The target is the RNA polymerase subunit sigma-70 from Clostridium.

Target sequence: MGEIKNKFELYRERKCKIANKKIEIESLILSGIKQNDSRIESLRLEIIELENENKRIDNILTLLPEKEYKVVKLVLIDGKDKKKVAGEIDRTERQINRILNNAAKKIIL

Starting minibinder sequence: METEEEKQERRKREALRILKKMIKEMNALKGIDFDILDQQFKMLRKIKSGKVTDEDLKELRKDYKILKRLNKKWLKKNR

This is the structural model for those sequences.
Amino acid sequence: MGEIKNKFELYRERKCKIANKKIEIESLILSGIKQNDSRIESLRLEIIELENENKRIDNILTLLPEKEYKVVKLVLIDGKDKKKVAGEIDRTERQINRILNNAAKKIIL
Amino acid sequence: METEEEKQERRKREALRILKKMIKEMNALKGIDFDILDQQFKMLRKIKSGKVTDEDLKELRKDYKILKRLNKKWLKKNR
Repeated sequence: MGEIKNKFELYRERKCKIANKKIEIESLILSGIKQNDSRIESLRLEIIELENENKRIDNILTLLPEKEYKVVKLVLIDGKDKKKVAGEIDRTERQINRILNNAAKKIIL
Repeated sequence: METEEEKQERRKREALRILKKMIKEMNALKGIDFDILDQQFKMLRKIKSGKVTDEDLKELRKDYKILKRLNKKWLKKNR
């Protein structure tokens, strides 16, 4: 479980970096910078690199049952508190932990 | 007397100025709050549609202050 938490911390950090770079690109475009500006092209290449680093986990996530994906996204990707998530999807914390453990077995491999 | 078009251009420039500062703060953070990222995307959509209000700017400034506080707290904890 510690190994899977570390993998998702890195995955989450890369997703945050991707989001921040997308925000930067859009902000530059709205400021009047051209689509082919070297800053925008560099940011796009950085996004592609980060997306490639996340590709294996993304592929596994597409294969999860919808219930498992929803919990993994809220807890491991979005970083929400398990107790809050349990209330949000009308489940107990124990059910949340069981779902996460089942999903983790699929992701490690 | 400021026309509606001049109001929207002023609001757009101010929003982009704040977003630029927030982008820099988020580049310095290791772990980022997705709620703040969602607010930044919301602001971008409002700029694109020309629907930025003064209340939207007030909320964005508030989000920027929160982000700065989180950054300071995180750096203190992780020295």

All structures and binding outcomes described here are predicted by computation, and none has been measured.

## Trial 1: L16A

The binder substitution L16A comes out far behind the starting design in the prediction. L16, in the binder's first helix, lies against target S27, L30 and S31, whereas the alanine variant cannot be placed reliably on the target. Alanine keeps only a methyl group, so the likely cause is lost nonpolar contact with this patch. The starting design remains the incumbent, the best design so far.

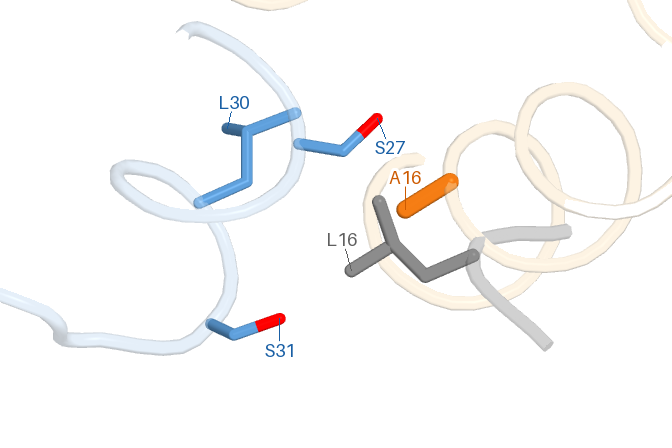
Binder L16A beside target S27, L30 and S31, with the old side chain in gray, the new one in orange and target residues in blue. Only one of the repeated predictions is pictured each time, with dashes for its possible hydrogen bonds; only those that persist from model to model count as bonds in the text.

## Trial 2: M26F

With M26F, also in the first helix, the prediction is about level with the incumbent. Methionine touches target N20, and phenylalanine reaches target C16 as well. The aromatic ring appears to fit, but its wider reach brings no clear benefit, and the substitution is not adopted.

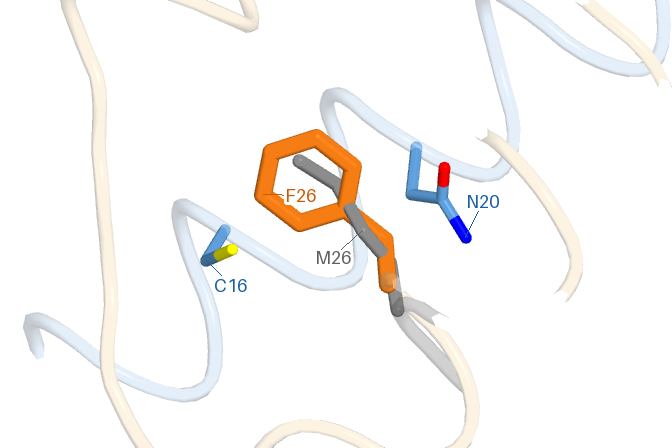
Binder M26F with target C16 and N20.

## Trial 3: Q40L

Q40L, in the binder's second helix, comes out behind in the prediction. Both glutamine and leucine rest against target I23, so the contacts do not explain the difference. A hydrophobic neighbor is no guarantee that a more hydrophobic side chain will help. The binder keeps Q40.

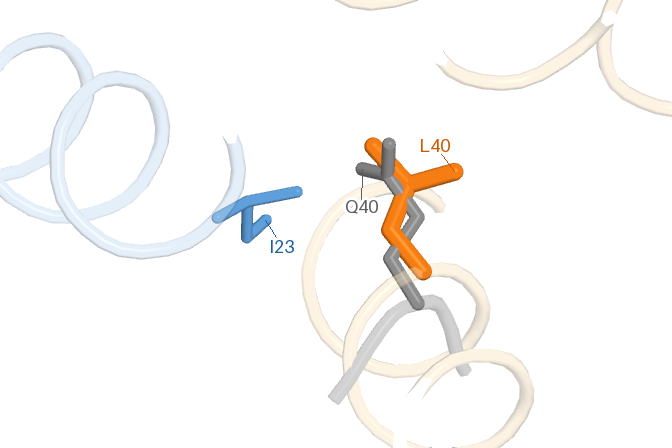
Binder Q40L next to target I23.

## Trial 4: K12L

The prediction puts K12L far behind the incumbent. From the binder's first helix, K12 forms a hydrogen bond to the backbone of target L30; with leucine, no dependable binding arrangement emerges. A leucine side chain cannot donate a hydrogen bond, which suggests that lysine's long reach and terminal amino group help hold this end of the interface. K12 stays.

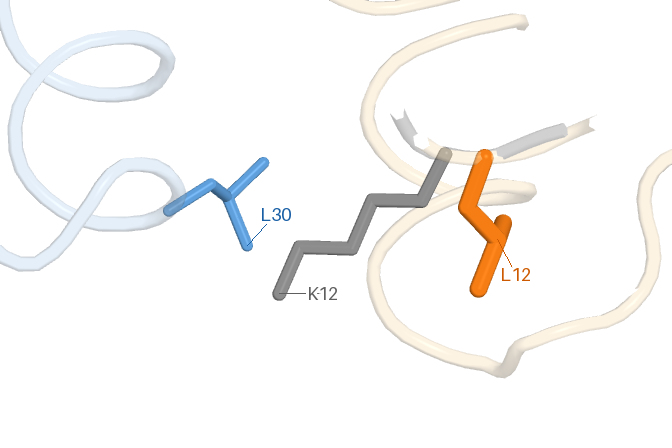
Binder K12L near target L30.

## Trial 5: L37Q

L37Q, in the second helix, comes out ahead in the prediction. The original leucine contacts target C16 and A19. Glutamine still lies against C16, exchanges A19 for target I23, and adds a hydrogen bond to the C16 backbone. Its amide plausibly supplies a directional attachment while its methylene groups preserve some nonpolar contact. The design carrying Q37 becomes the incumbent.

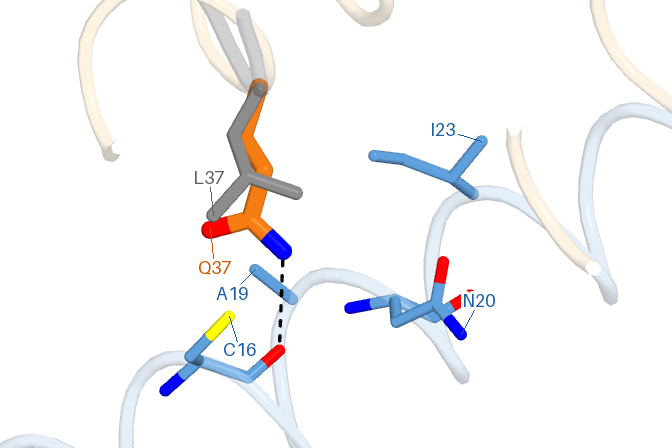
Binder L37Q among target C16, A19, N20 and I23.

## Trial 6: I32M

I32M leaves the prediction essentially unchanged. In the loop between the binder's first and second helices, isoleucine touches target C16, while the longer methionine meets both C16 and E13. Elsewhere, binder L16 picks up a contact with target S31. The loop seems to accept either hydrophobic side chain, and the incumbent keeps I32.

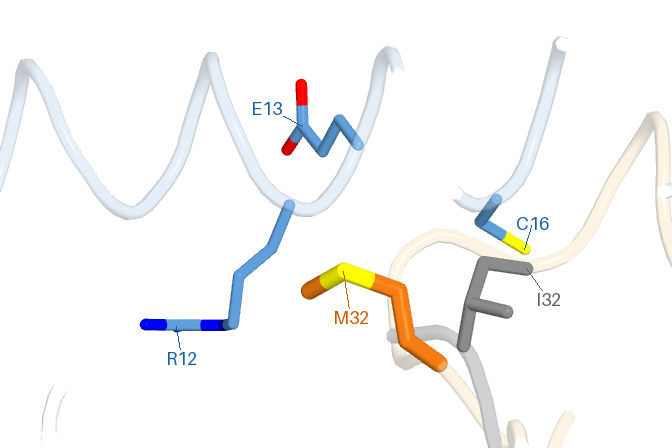
Binder I32M alongside target R12, E13 and C16.

## Trial 7: I23N+K48W

Together, I23N+K48W come out far behind in the prediction. Binder I23, in the first helix, sits against target I23 and E24 and uses its backbone to hydrogen-bond to target N20. Binder K48, in the second helix, only grazes target L30. The variant has no trustworthy modelled position on the target and is discarded. Asparagine may remove a useful hydrophobic surface, or tryptophan may be too bulky, but this trial cannot separate the effects.

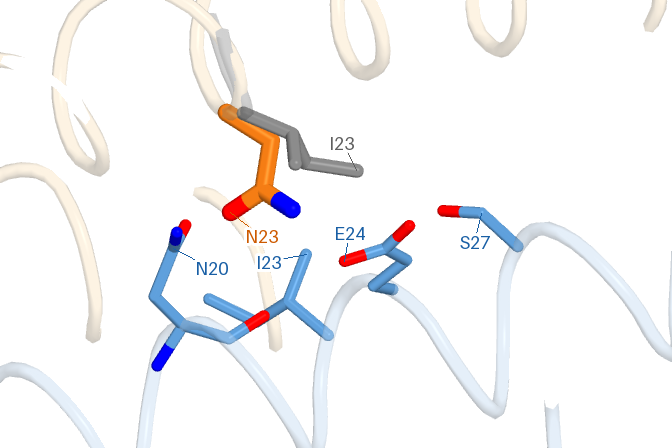
Binder I23N, overlaid on the earlier design's pose, with target N20, I23, E24 and S27.

## Trial 8: L44F+I47M

The second-helix pair L44F+I47M falls far behind the incumbent in the prediction. Binder L44 fits against target I23, E26 and S27, and binder I47 meets target L30. Once both are replaced, the modelled complex is too uncertain to show new contacts. A rigid ring could crowd the space that leucine occupies, although the flexible methionine could also be responsible. Neither substitution is kept.

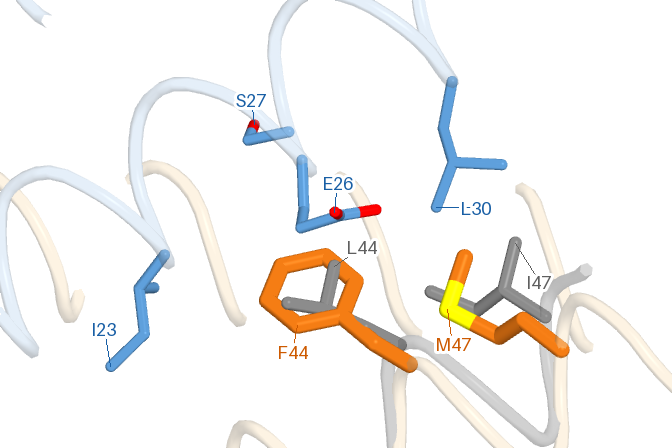
Binder L44F+I47M with target I23, E26, S27 and L30.

## Trial 9: Q37L+I47L

Q37L+I47L comes out behind in the prediction. Returning binder position 37 to leucine restores contact with target A19 but gives up target I23 and the hydrogen bond to the target C16 backbone. At binder position 47, leucine touches target L30 just as isoleucine does. Trial 5 makes the reversion a likely contributor, though the effect of I47L alone is unknown. The incumbent stands.

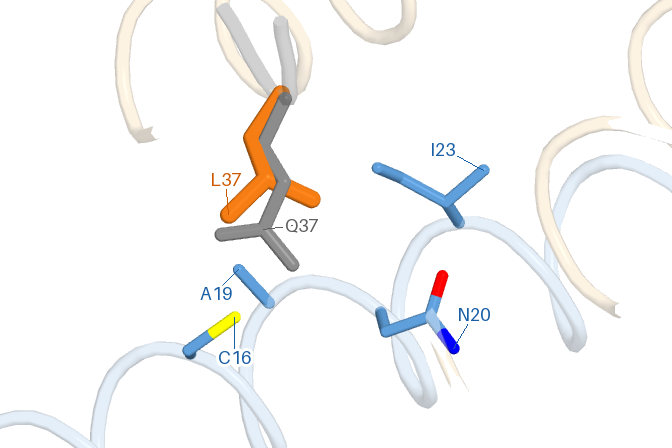
Binder Q37L beside target C16, A19, N20 and I23.

## Trial 10: Q37L+L75K

For Q37L+L75K, the predicted result is again behind the incumbent. Here leucine 37 reaches target C16, A19, N20 and I23, yet it lacks glutamine's hydrogen bond. Position 75, in the binder's third helix, has no persistent contact with the target as either leucine or lysine, although it could affect the binder's own fold. The result is consistent with the hydrogen bond mattering more than broader contact, and both substitutions are dropped.

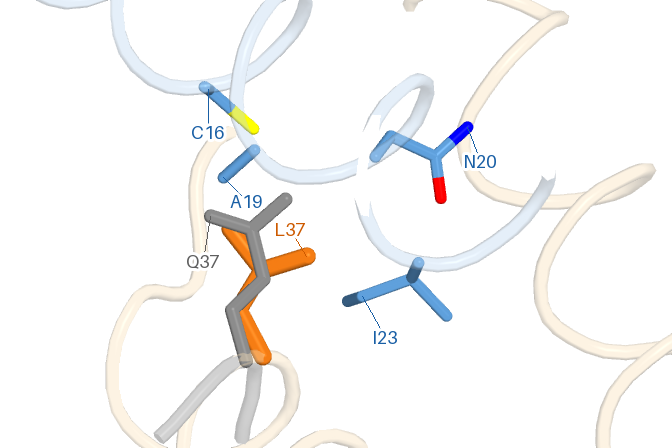
Target C16, A19, N20 and I23 around binder Q37L.

## Trial 11: K30S

The loop substitution K30S finishes about even with the incumbent in the prediction. Lysine only brushes target E13, and serine does the same. Opposite charges near one another can suggest a salt bridge, but the tolerance of serine implies that this pair contributes little. Binder K30 is retained.

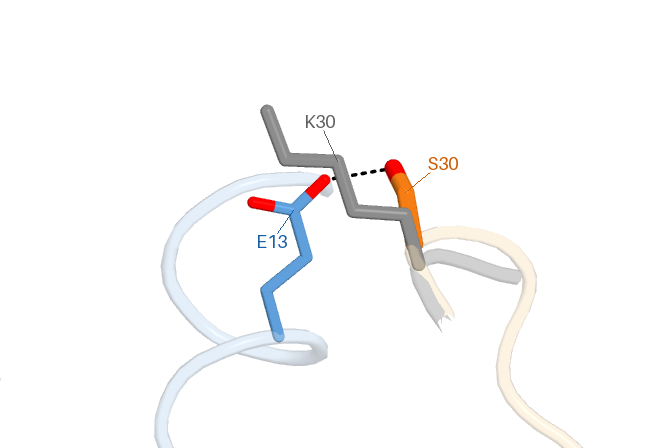
Binder K30S near target E13.

## Trial 12: L44F+K48L

In the prediction, L44F+K48L comes out far behind. The incumbent's L44 contacts target I23, E26 and S27, while its K48 makes only glancing contact with target L30. The variant settles into no reliable complex and is set aside. Because trial 8 shares L44F and a similar outcome, suspicion falls on the aromatic ring, but neither trial tests it alone.

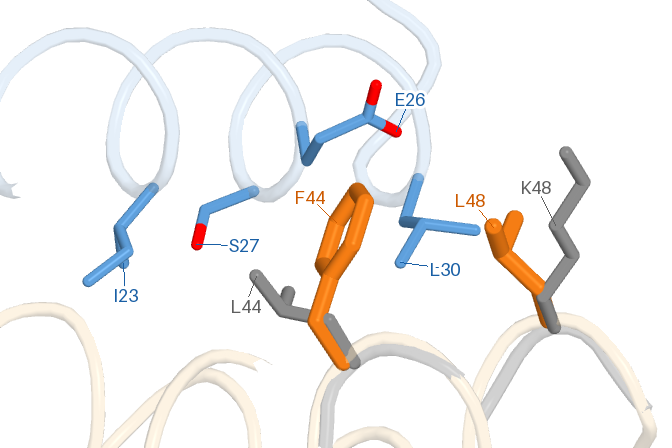
Binder L44F+K48L, superimposed on the earlier design's pose, with target I23, E26, S27 and L30.

## Trial 13: I23Q

I23Q puts the binder behind the incumbent in the prediction. Glutamine keeps contact with target E24 but loses target I23. It bonds to the backbone of target N20, whereas isoleucine bonds to N20 through its own backbone. The neighbors also shift: binder Q37 gains a hydrogen bond to target N20, binder N27 loses its bond to that residue, and binder M26 loses contact with target C16.

The rearranged polar contacts apparently fail to compensate for what is lost. A preference for a hydrophobic side chain here would also fit trial 7, and the binder keeps I23.

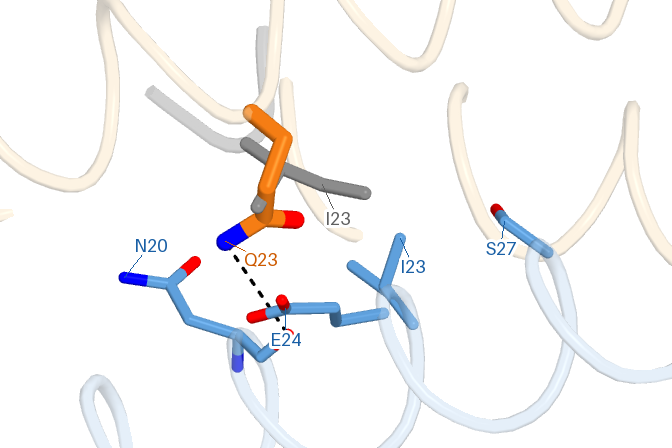
Binder I23Q with target N20, I23, E24 and S27.

## Trial 14: N27S+L44Y

The combination N27S+L44Y lands far behind in the prediction. In the incumbent, N27 of the first helix hydrogen-bonds to target N20, and L44 lies against target I23, E26 and S27. The variant's placement is too doubtful to interpret. Serine may be too short to keep the bond, and tyrosine may be too large for leucine's site. Every aromatic tried at position 44 accompanies a large setback, but always with a second substitution. The incumbent is unchanged.

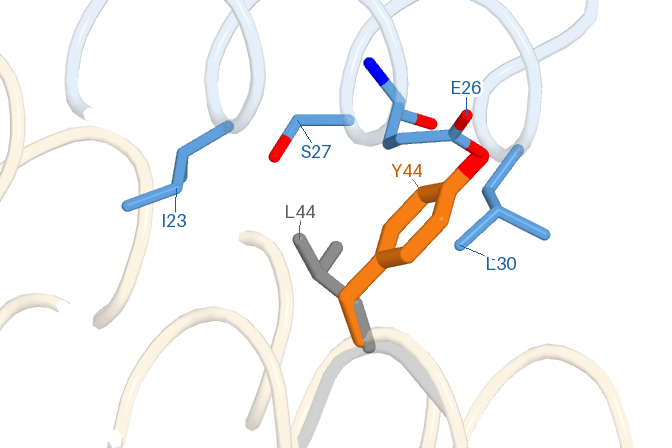
Binder L44Y, overlaid on the earlier design's pose, with target I23, E26, S27 and L30.

## Trial 15: L16P+F41G

With L16P+F41G, the design comes out far behind in the prediction. Binder L16 covers target S27 and L30, and binder F41 spans target A19, K22 and I23; without them, no convincing complex is modelled. Proline tends to disrupt a helix, while glycine removes the side chain and loosens the backbone. The damage could therefore involve the first helix, the second or their contacts, and neither substitution is carried forward.

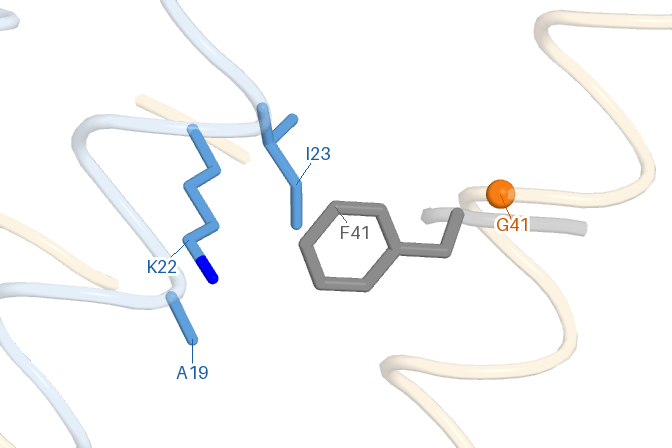
Binder F41G facing target A19, K22 and I23.

## Trial 16: M26F+G31V

M26F+G31V comes out ahead of the incumbent in the prediction. Phenylalanine at binder position 26 contacts target C16 and N20, as methionine does in this background. In the binder's loop, G31 has no lasting target contact, while valine lightly touches C16.

These small differences do not readily explain the gain. Valine may restrict the loop or help the ring enclose target C16. M26F alone is about neutral in trial 2, but that design lacks Q37, so the credit cannot go to G31V alone. Both substitutions are kept.

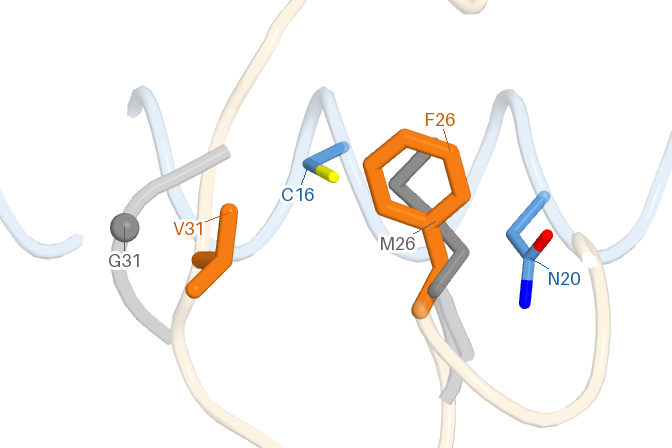
Binder M26F+G31V beside target C16 and N20.

## The final design

The best design overall carries M26F+G31V+L37Q. It comes out far ahead of the starting design in the prediction, and its interface is modelled with confidence.

Final sequence: METEEEKQERRKREALRILKKMIKEFNALKVIDFDIQDQQFKMLRKIKSGKVTDEDLKELRKDYKILKRLNKKWLKKNR

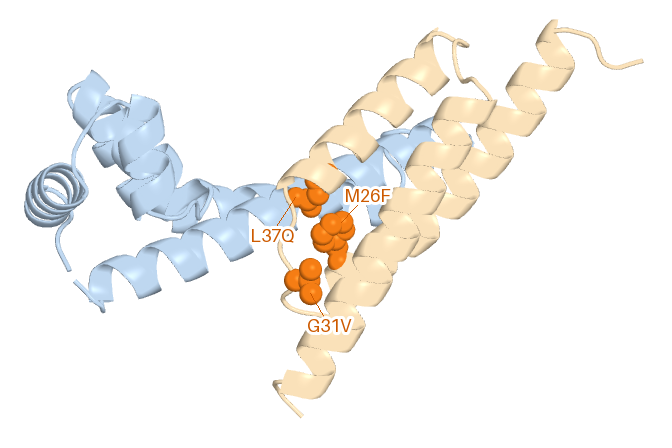
The whole final complex, with the target in pale blue, the binder in pale orange and side chains that differ from the start as orange spheres.

## What the target wants from a binder

The predictions favor a binder that covers the target's helical face from R12 to L30 with hydrophobic side chains and well-placed hydrogen bonds. In the binder's first helix, they favor leucine at 16 against target S27 and L30, and isoleucine at 23 against target I23 and E24. Binder F41, L44 and I47 cover the stretch from target A19 to L30, while binder I32 and F34 meet target R12 and C16, although the individual contributions of these residues are not established. Near target C16, binder F26 and V31 are favored as a pair.

Among polar residues, the predictions favor binder K12 and Q37, which bond to the target backbone at L30 and C16 respectively, and binder Q40 beside target I23. Binder N27 supplies a modelled hydrogen bond to target N20. The binder's loop allows some latitude, accepting serine at 30 or methionine at 32.

The predictions argue against leucine at binder positions 12, 37 and 40, against shortening L16, and against a polar amide at position 23. On the weaker evidence of paired substitutions, they also favor avoiding aromatic rings at 44 and the helix-disrupting combination of proline at 16 and glycine at 41.